Engineer: What is the target?

Analyst: It is a fluoroacetyl-CoA-specific thioesterase-like domain-containing protein from the Nitrospinae/Tectomicrobia group, possibly just one domain of it. The site spans a helical stretch, the loop after it and neighboring strands.

Engineer: The target sequence is MGIEDIPGGAEGAYTVTVAEEHVPPHLRGTNAEVVSTPDLVRFMELACFGAIEPYLAPDFTSVGTVVHLKHLAGTPTGMRLEARARLVERDRRRFVFEAEIFDEEEKVAEGRHERFAVPRERSNEKLAGKIAKVRGRA

The starting design, a 74-residue minibinder, is GVEEIRRAFEEVVNSGLSKPEKAFRLVPILHEVRRMAKTGKPSKEEMDVLYQMLMEAKNYFPGLPVSDVKKFRN

Backbone model:
């Protein structure tokens, strides 16, 4: 399988500037516009995805299976975030990451994430079945 | 095509973005490089361009496999 070439300790990162779309609806328009916890989860997942995706065979990708994140501090709109991920464990197609998210001042989140390598074709066939079921509704 | 993929690759690499930002933006581009090499029927010259992009991408992804593109080149 073309995933055996992944280096131990493979790393990924994702950077973004906090924008209005990342603010929870109840904080928008207030003096406390900060990034939501779910968006930090998404940024962590993107960093983890990027850590291994280029090493996978073209007919494979990875899907997220487990997320655990502690949101330690708020980050206001306009400030840059960097999610950093490192592969810490691999068991065949299962990949475990440790991740941290920093803003310009401090660490604002930390977590663990698991991804599973899957064939693209099989995922497409399963999705096609769900799409067909939905399209069959009158 | 390969020309559009090369342009996208160069825009990322030559940008003022940080190395982590460049690496992340290269992920979908590298997927397209491999897809084109496998299924896009590139010319010999186009295959060389695809291979070179994978080699350059090693600056962002150490140990990046190139065997599926290299197979068609050699």
């Amino acid at each position: 399988m073309g995933i055996e070439d992944i280096p131990g300790g493979a790393e990924g990162a994702y950077t973004v500037t906090v924008a209005e779309e990342h603010v929870p609806p109840h904080l928008r328009g207030t003096n406390a516009e900060v990034v939501s916890t779910p968006d930090l989860v998404r940024f962590m997942e993107l960093a983890c995805f990027g850590a291994i995706e280029p090493y996978l065979a073209p007919d494979f990708t990875s899907v997220g299976t487990v997320v655990h994140l502690k949101h330690l501090a708020g980050t206001p709109t306009g400030m840059r975030l960097e999610a950093r991920a490192r592969l810490v464990e691999r068991d065949r197609r299962r990949f475990v990451f440790e991740a941290e998210i920093f803003d310009e001042e401090e660490k604002v989140a930390e977590g663990r994430h698991e991804r599973f390598a899957v064939p693209r074709e099989r995922s497409n066939e399963k999705l096609a079945g769900k799409i067909a079921k939905v399209r069959g509704r009158a | 095509g390969v020309e559009e993929i090369r342009r996208a690759f160069e825009e990322v690499v030559n940008s003022g973005l940080s190395k982590p930002e460049k690496a992340f933006r290269l992920v979908p581009i590298l997927h397209e490089v491999r897809r084109m090499a496998k299924t896009g029927k590139p010319s010999k010259e186009e295959m060389d361009v695809l291979y070179q992009m994978l080699m350059e991408a090693k600056n962002y992804f150490p140990g990046l496999p190139v065997s599926d593109v290299k197979k068609f080149r050699n």

How do they meet?

Analyst: The binder's second helix runs from target T15 and R80 past L46 to P54 and P58, while a binder loop lies against target P54 and Y55. All structures and outcomes here are computed predictions, with nothing measured in a lab.

Engineer: The first round is G1S, at the binder's N-terminus, where glycine has no steady target contact.

Analyst: It is predicted to be neutral. Serine makes no steady contact either, and the starting design remains the parent sequence.

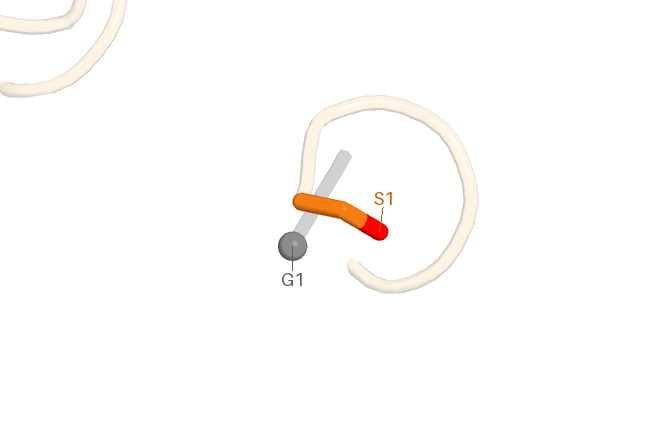
G1S, with no target residue near enough to draw; close-ups show old side chains in gray, new ones in orange and target residues in blue. Each close-up shows one of several predicted models, with close polar atoms joined by dashes; the text follows the consensus of the predictions, so the two can differ.

Engineer: What about L64D? This loop leucine rests on target P54.

Analyst: It ranks far worse, with no reliable placement of the binder. A charged carboxylate is probably a poor partner for proline's nonpolar ring.

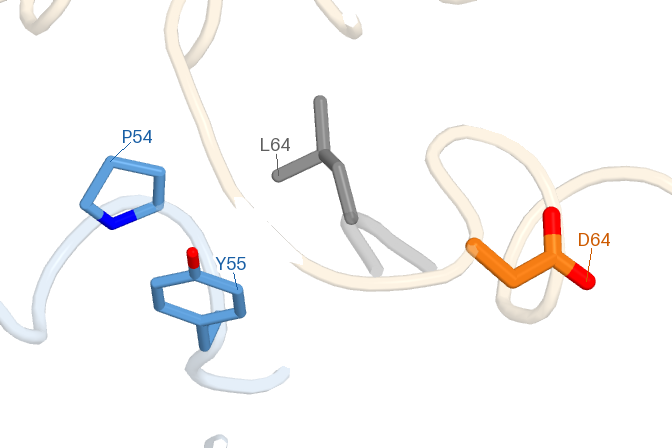
L64D, overlaid on the earlier pose, with target P54 and Y55.

Engineer: Next is E21R+F61E+L64R. In the second helix, E21 hydrogen-bonds to and lies against target T15, and forms a salt bridge with R80. Loop residue F61 covers target P54 and Y55, and L64 touches P54.

Analyst: This is a much poorer predicted binder, with no dependable pose. Facing R80 with a like charge and charging two nonpolar contacts could all hurt, but their effects cannot be separated.

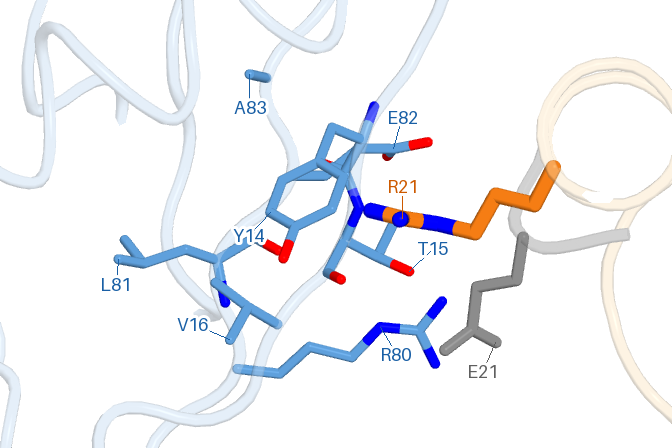
E21R, overlaid on the earlier pose, with target residues including T15, R80 and E82.

Engineer: And A37G? That alanine, in the second helix, has no steady contact with the target.

Analyst: It ranks far better and joins the parent sequence. Glycine makes no steady contact either, though binder D68 now meets target P58. Extra backbone freedom may let the binder settle differently, but the contacts do not clearly explain so large a gain.

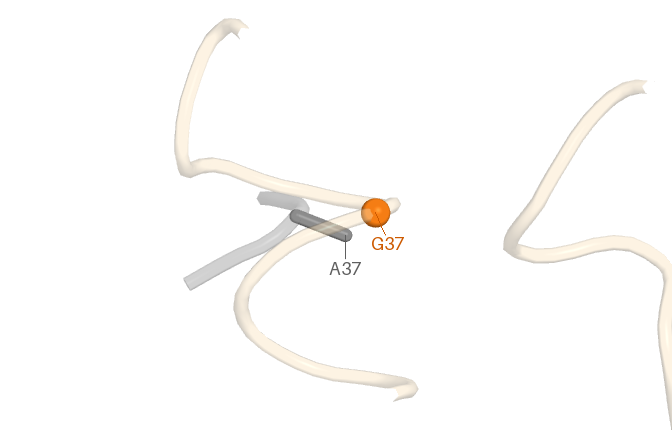
A37G, with no target residue close enough to draw.

Engineer: Now R34I. This helix arginine hydrogen-bonds to the backbone of target P54 and L56 and leans on P58.

Analyst: The substitution is predicted to destabilize the complex greatly, leaving the pose uncertain. Isoleucine is shorter and has no side-chain donors, so it presumably leaves those backbone carbonyls without a partner.

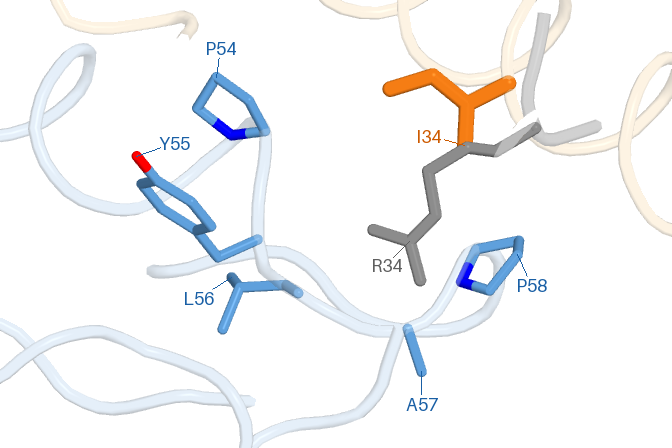
R34I beside target P54 through P58.

Engineer: How does K38E+F61L+L64E fare? K38, in the second helix, only grazes target P58 and D59. F61 sits on P54 and Y55, and L64 on P54.

Analyst: It is far inferior by the score, and no convincing arrangement emerges. Added acid near D59, a lost aromatic ring and charge beside P54 are all plausible causes.

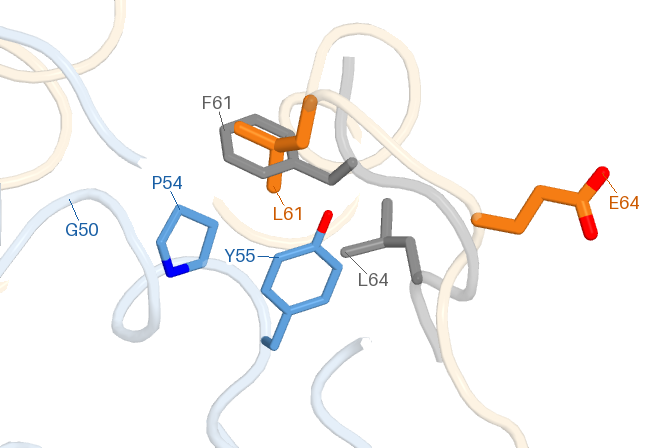
F61L+L64E with target G50, P54 and Y55.

Engineer: Consider V27S+P62Y+P65R. Helix residue V27 nestles against target G50, E53 and P54. In the loop, the P62 backbone hydrogen-bonds to target Y55, and P65 rests on that tyrosine.

Analyst: The combination is predicted to be strongly deleterious, with no settled pose. Serine offers less nonpolar surface, and losing both prolines may loosen the loop, though no one substitution can be blamed.

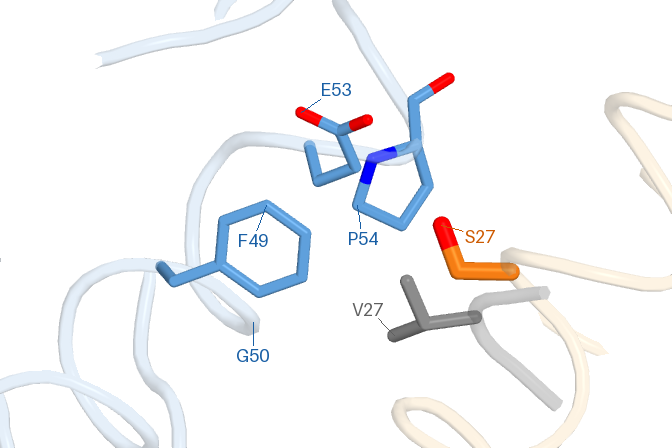
V27S, overlaid on the earlier pose, with target F49, G50, E53 and P54.

Engineer: What does V27H do at that same contact with target G50, E53 and P54?

Analyst: It ranks much worse, and the binder's position becomes uncertain. A broad, polar ring may fit badly so close to the target helix.

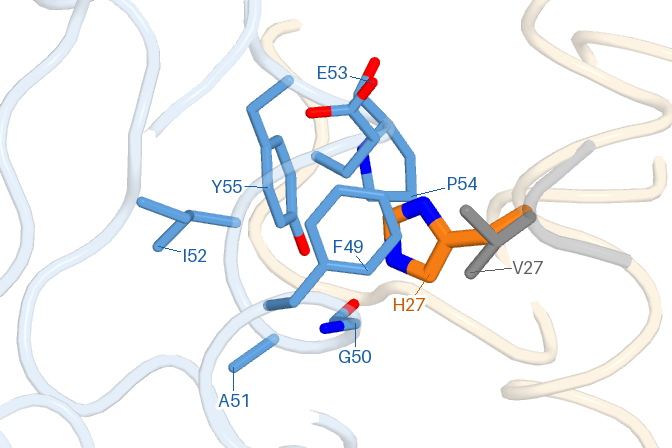
V27H, overlaid on the earlier pose, with target F49 through Y55.

Engineer: And V27F, replacing the same valine with a nonpolar ring?

Analyst: That too is a far poorer predicted binder, without a trustworthy pose. Since polar and nonpolar rings both lose, shape or bulk is the likelier problem.

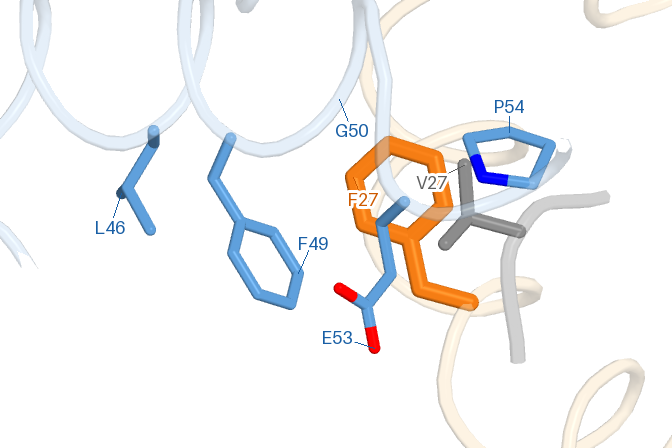
V27F with target L46, F49, G50, E53 and P54.

Engineer: Next comes H31M. This helix histidine touches target P58 and R120 and hydrogen-bonds to R120.

Analyst: By the score it is greatly inferior. Methionine lies against target E53 instead, giving up both earlier partners. The position seems to need a side chain capable of strong hydrogen bonds.

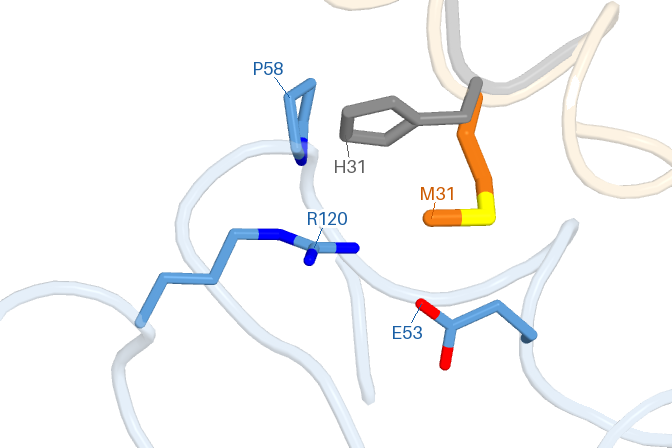
H31M with target E53, P58 and R120.

Engineer: What of K38Q+F61E+L64A? K38 brushes target P58 and D59, while F61 covers P54 and Y55 and L64 meets P54.

Analyst: Together they are predicted to destabilize the complex severely, and no clear pose remains. Stripping nonpolar cover from P54 is a reasonable explanation, though the individual effects are unknown.

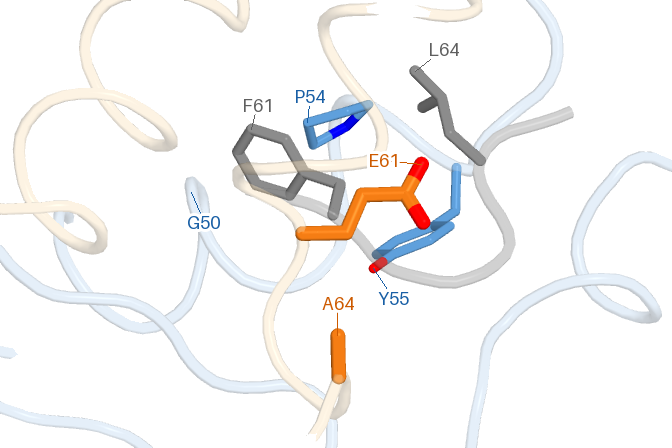
F61E+L64A, overlaid on the earlier pose, with target G50, P54 and Y55.

Engineer: Then P20E. This proline, early in the second helix, makes only glancing contact with target A13 and E82.

Analyst: It ranks far worse, with no reliable docking. Such light contacts explain little. Glutamate might repel E82, or proline might help define the start of the helix.

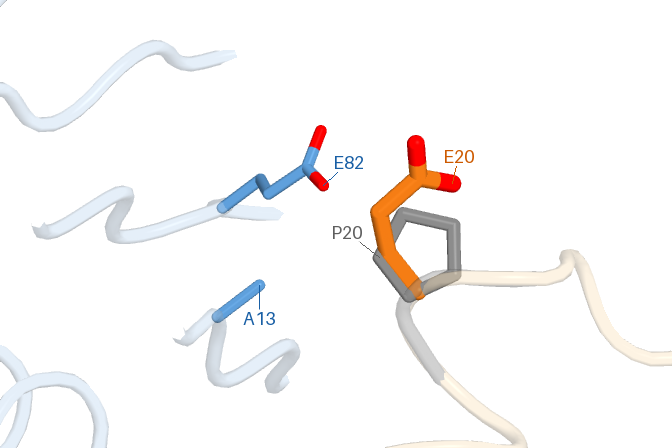
P20E, overlaid on the earlier pose, with target A13 and E82.

Engineer: How about K41E, at a loop lysine with no steady target contact?

Analyst: It is predicted to be beneficial, so the parent sequence now carries A37G+K41E. E41 has no steady contact either. Binder V27 picks up target F49, while binder E21 loses its salt bridge to R80. The effect looks indirect, and these shifts do not establish its cause.

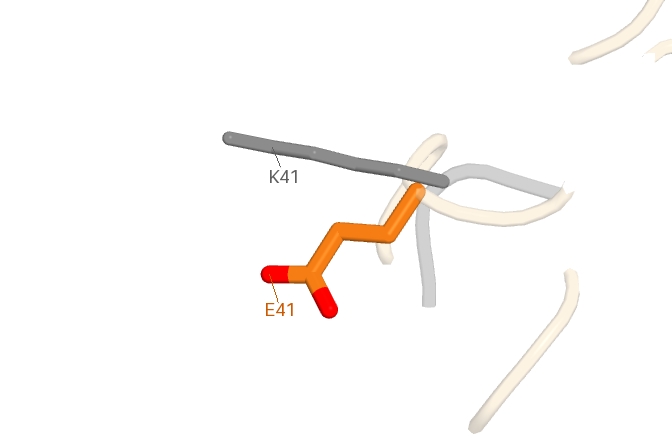
K41E, with no target residue within drawing range.

Engineer: What happens with L64T, at the leucine lying on target P54?

Analyst: The result is a much poorer predicted binder whose placement is unresolved. Threonine is uncharged, but probably too short and polar to replace leucine.

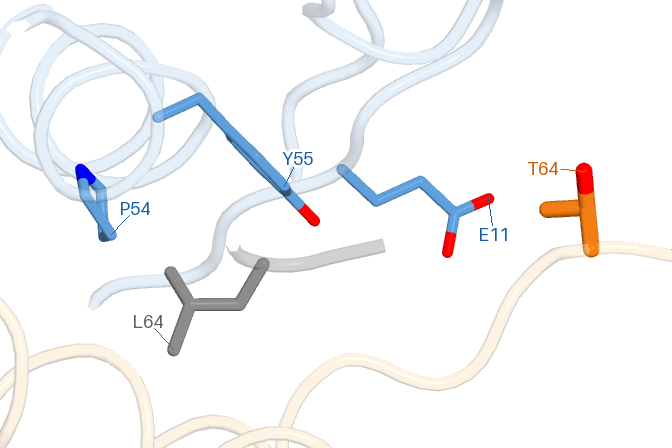
L64T, overlaid on the earlier pose, with target E11, P54 and Y55.

Engineer: Now F24M. This helix phenylalanine sits against target Y14 and L46.

Analyst: It ranks worse. Methionine keeps Y14 but loses L46, and binder V27 loses target F49. A broad, rigid ring apparently spans this patch better than a flexible chain.

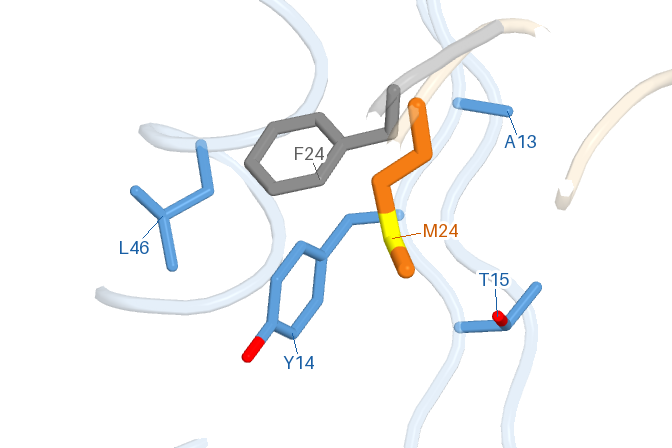
F24M with target A13, Y14, T15 and L46.

Engineer: And L64Y, putting an aromatic ring where leucine meets target P54?

Analyst: It is predicted to be highly deleterious, with no credible pose. Aspartate, threonine and tyrosine each lose on their own, suggesting that leucine's size and nonpolar character both matter.

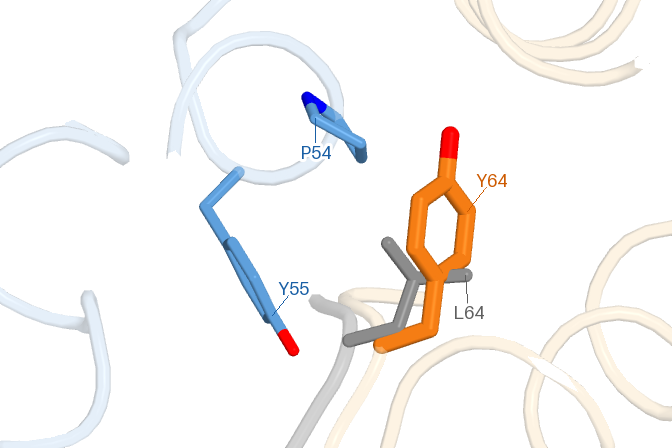
L64Y with target P54 and Y55.

Engineer: Next is H31N+R34Y+L64V. H31 touches target P58 and hydrogen-bonds to R120, R34 bonds to the P54 and L56 backbone and touches P58, and L64 rests on P54.

Analyst: This is far inferior by the score, and the pose is ill-defined. All three positions have been sensitive individually, so any or all could be responsible.

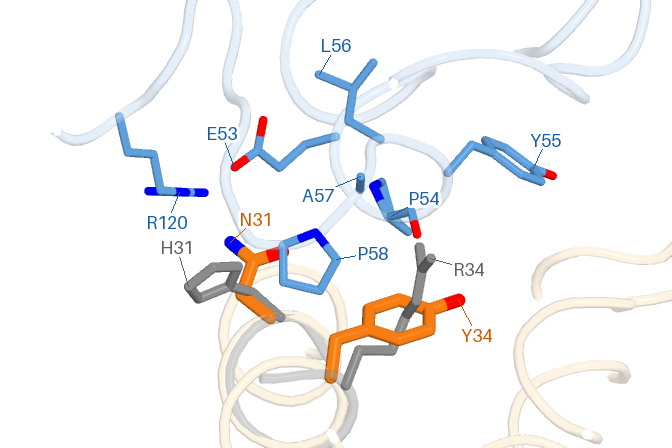
H31N+R34Y, overlaid on the earlier pose, with target E53 through P58 and R120.

Engineer: What about V27I+H31K+Q52D? V27 now contacts target F49, E53 and P54, and H31 still engages P58 and R120. Q52, in the third helix, has no steady target contact.

Analyst: It ranks better and becomes the parent sequence. I27 fits against target G50, E53 and P54. K31 leaves R120, but forms a salt bridge with E53, lies along E53 and P58, and hydrogen-bonds to the backbone of E53, L56, A57 and F60. D52 makes no steady contact. Elsewhere, binder P65 gains target D5, while binder K38 loses P58 and a salt bridge to D59. Lysine's amine plausibly suits that cluster of carbonyls, and isoleucine keeps valine's branched shape, but no substitution can be credited alone.

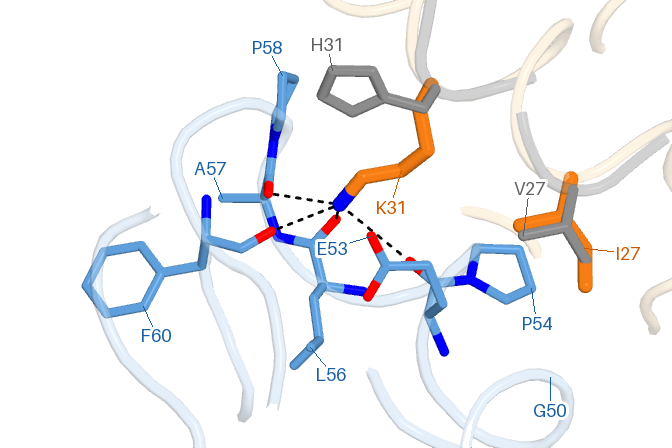
V27I+H31K with target G50, E53, P54, L56, A57, P58 and F60.

Engineer: Which design is best overall?

Analyst: The one carrying V27I+H31K+A37G+K41E+Q52D, which ranks far better than the start and has a confidently predicted interface. Its sequence is GVEEIRRAFEEVVNSGLSKPEKAFRLIPILKEVRRMGKTGEPSKEEMDVLYDMLMEAKNYFPGLPVSDVKKFRN

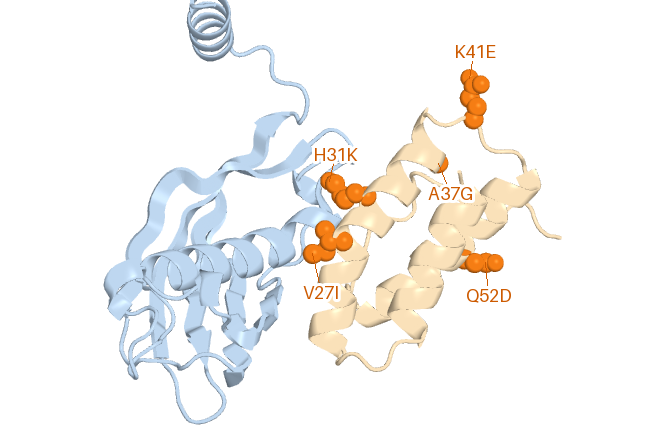
The whole final complex, with the target pale blue, the binder pale orange and side chains that differ from the start as orange spheres.

Engineer: So what does this target want from a binder?

Analyst: The predictions favor close nonpolar cover around target P54 and Y55: a compact branched side chain at binder position 27, leucine at 64, and the loop's F61, P62 and P65, although those three only change in combinations. They favor an aromatic F24 spanning target Y14 and L46, and long, positively charged donors, K31 and R34, reaching the target backbone from E53 into the following loop. Binder R35 also rests on target P58, and binder E21 lies against T15, with its R80 salt bridge present again in the final design.

They disfavor rings at 27, short polar or bulky aromatic residues at 64, methionine at 24 or 31, isoleucine at 34 and glutamate in place of P20. They also favor G37 and E41, so positions with no steady target contact deserve attention too.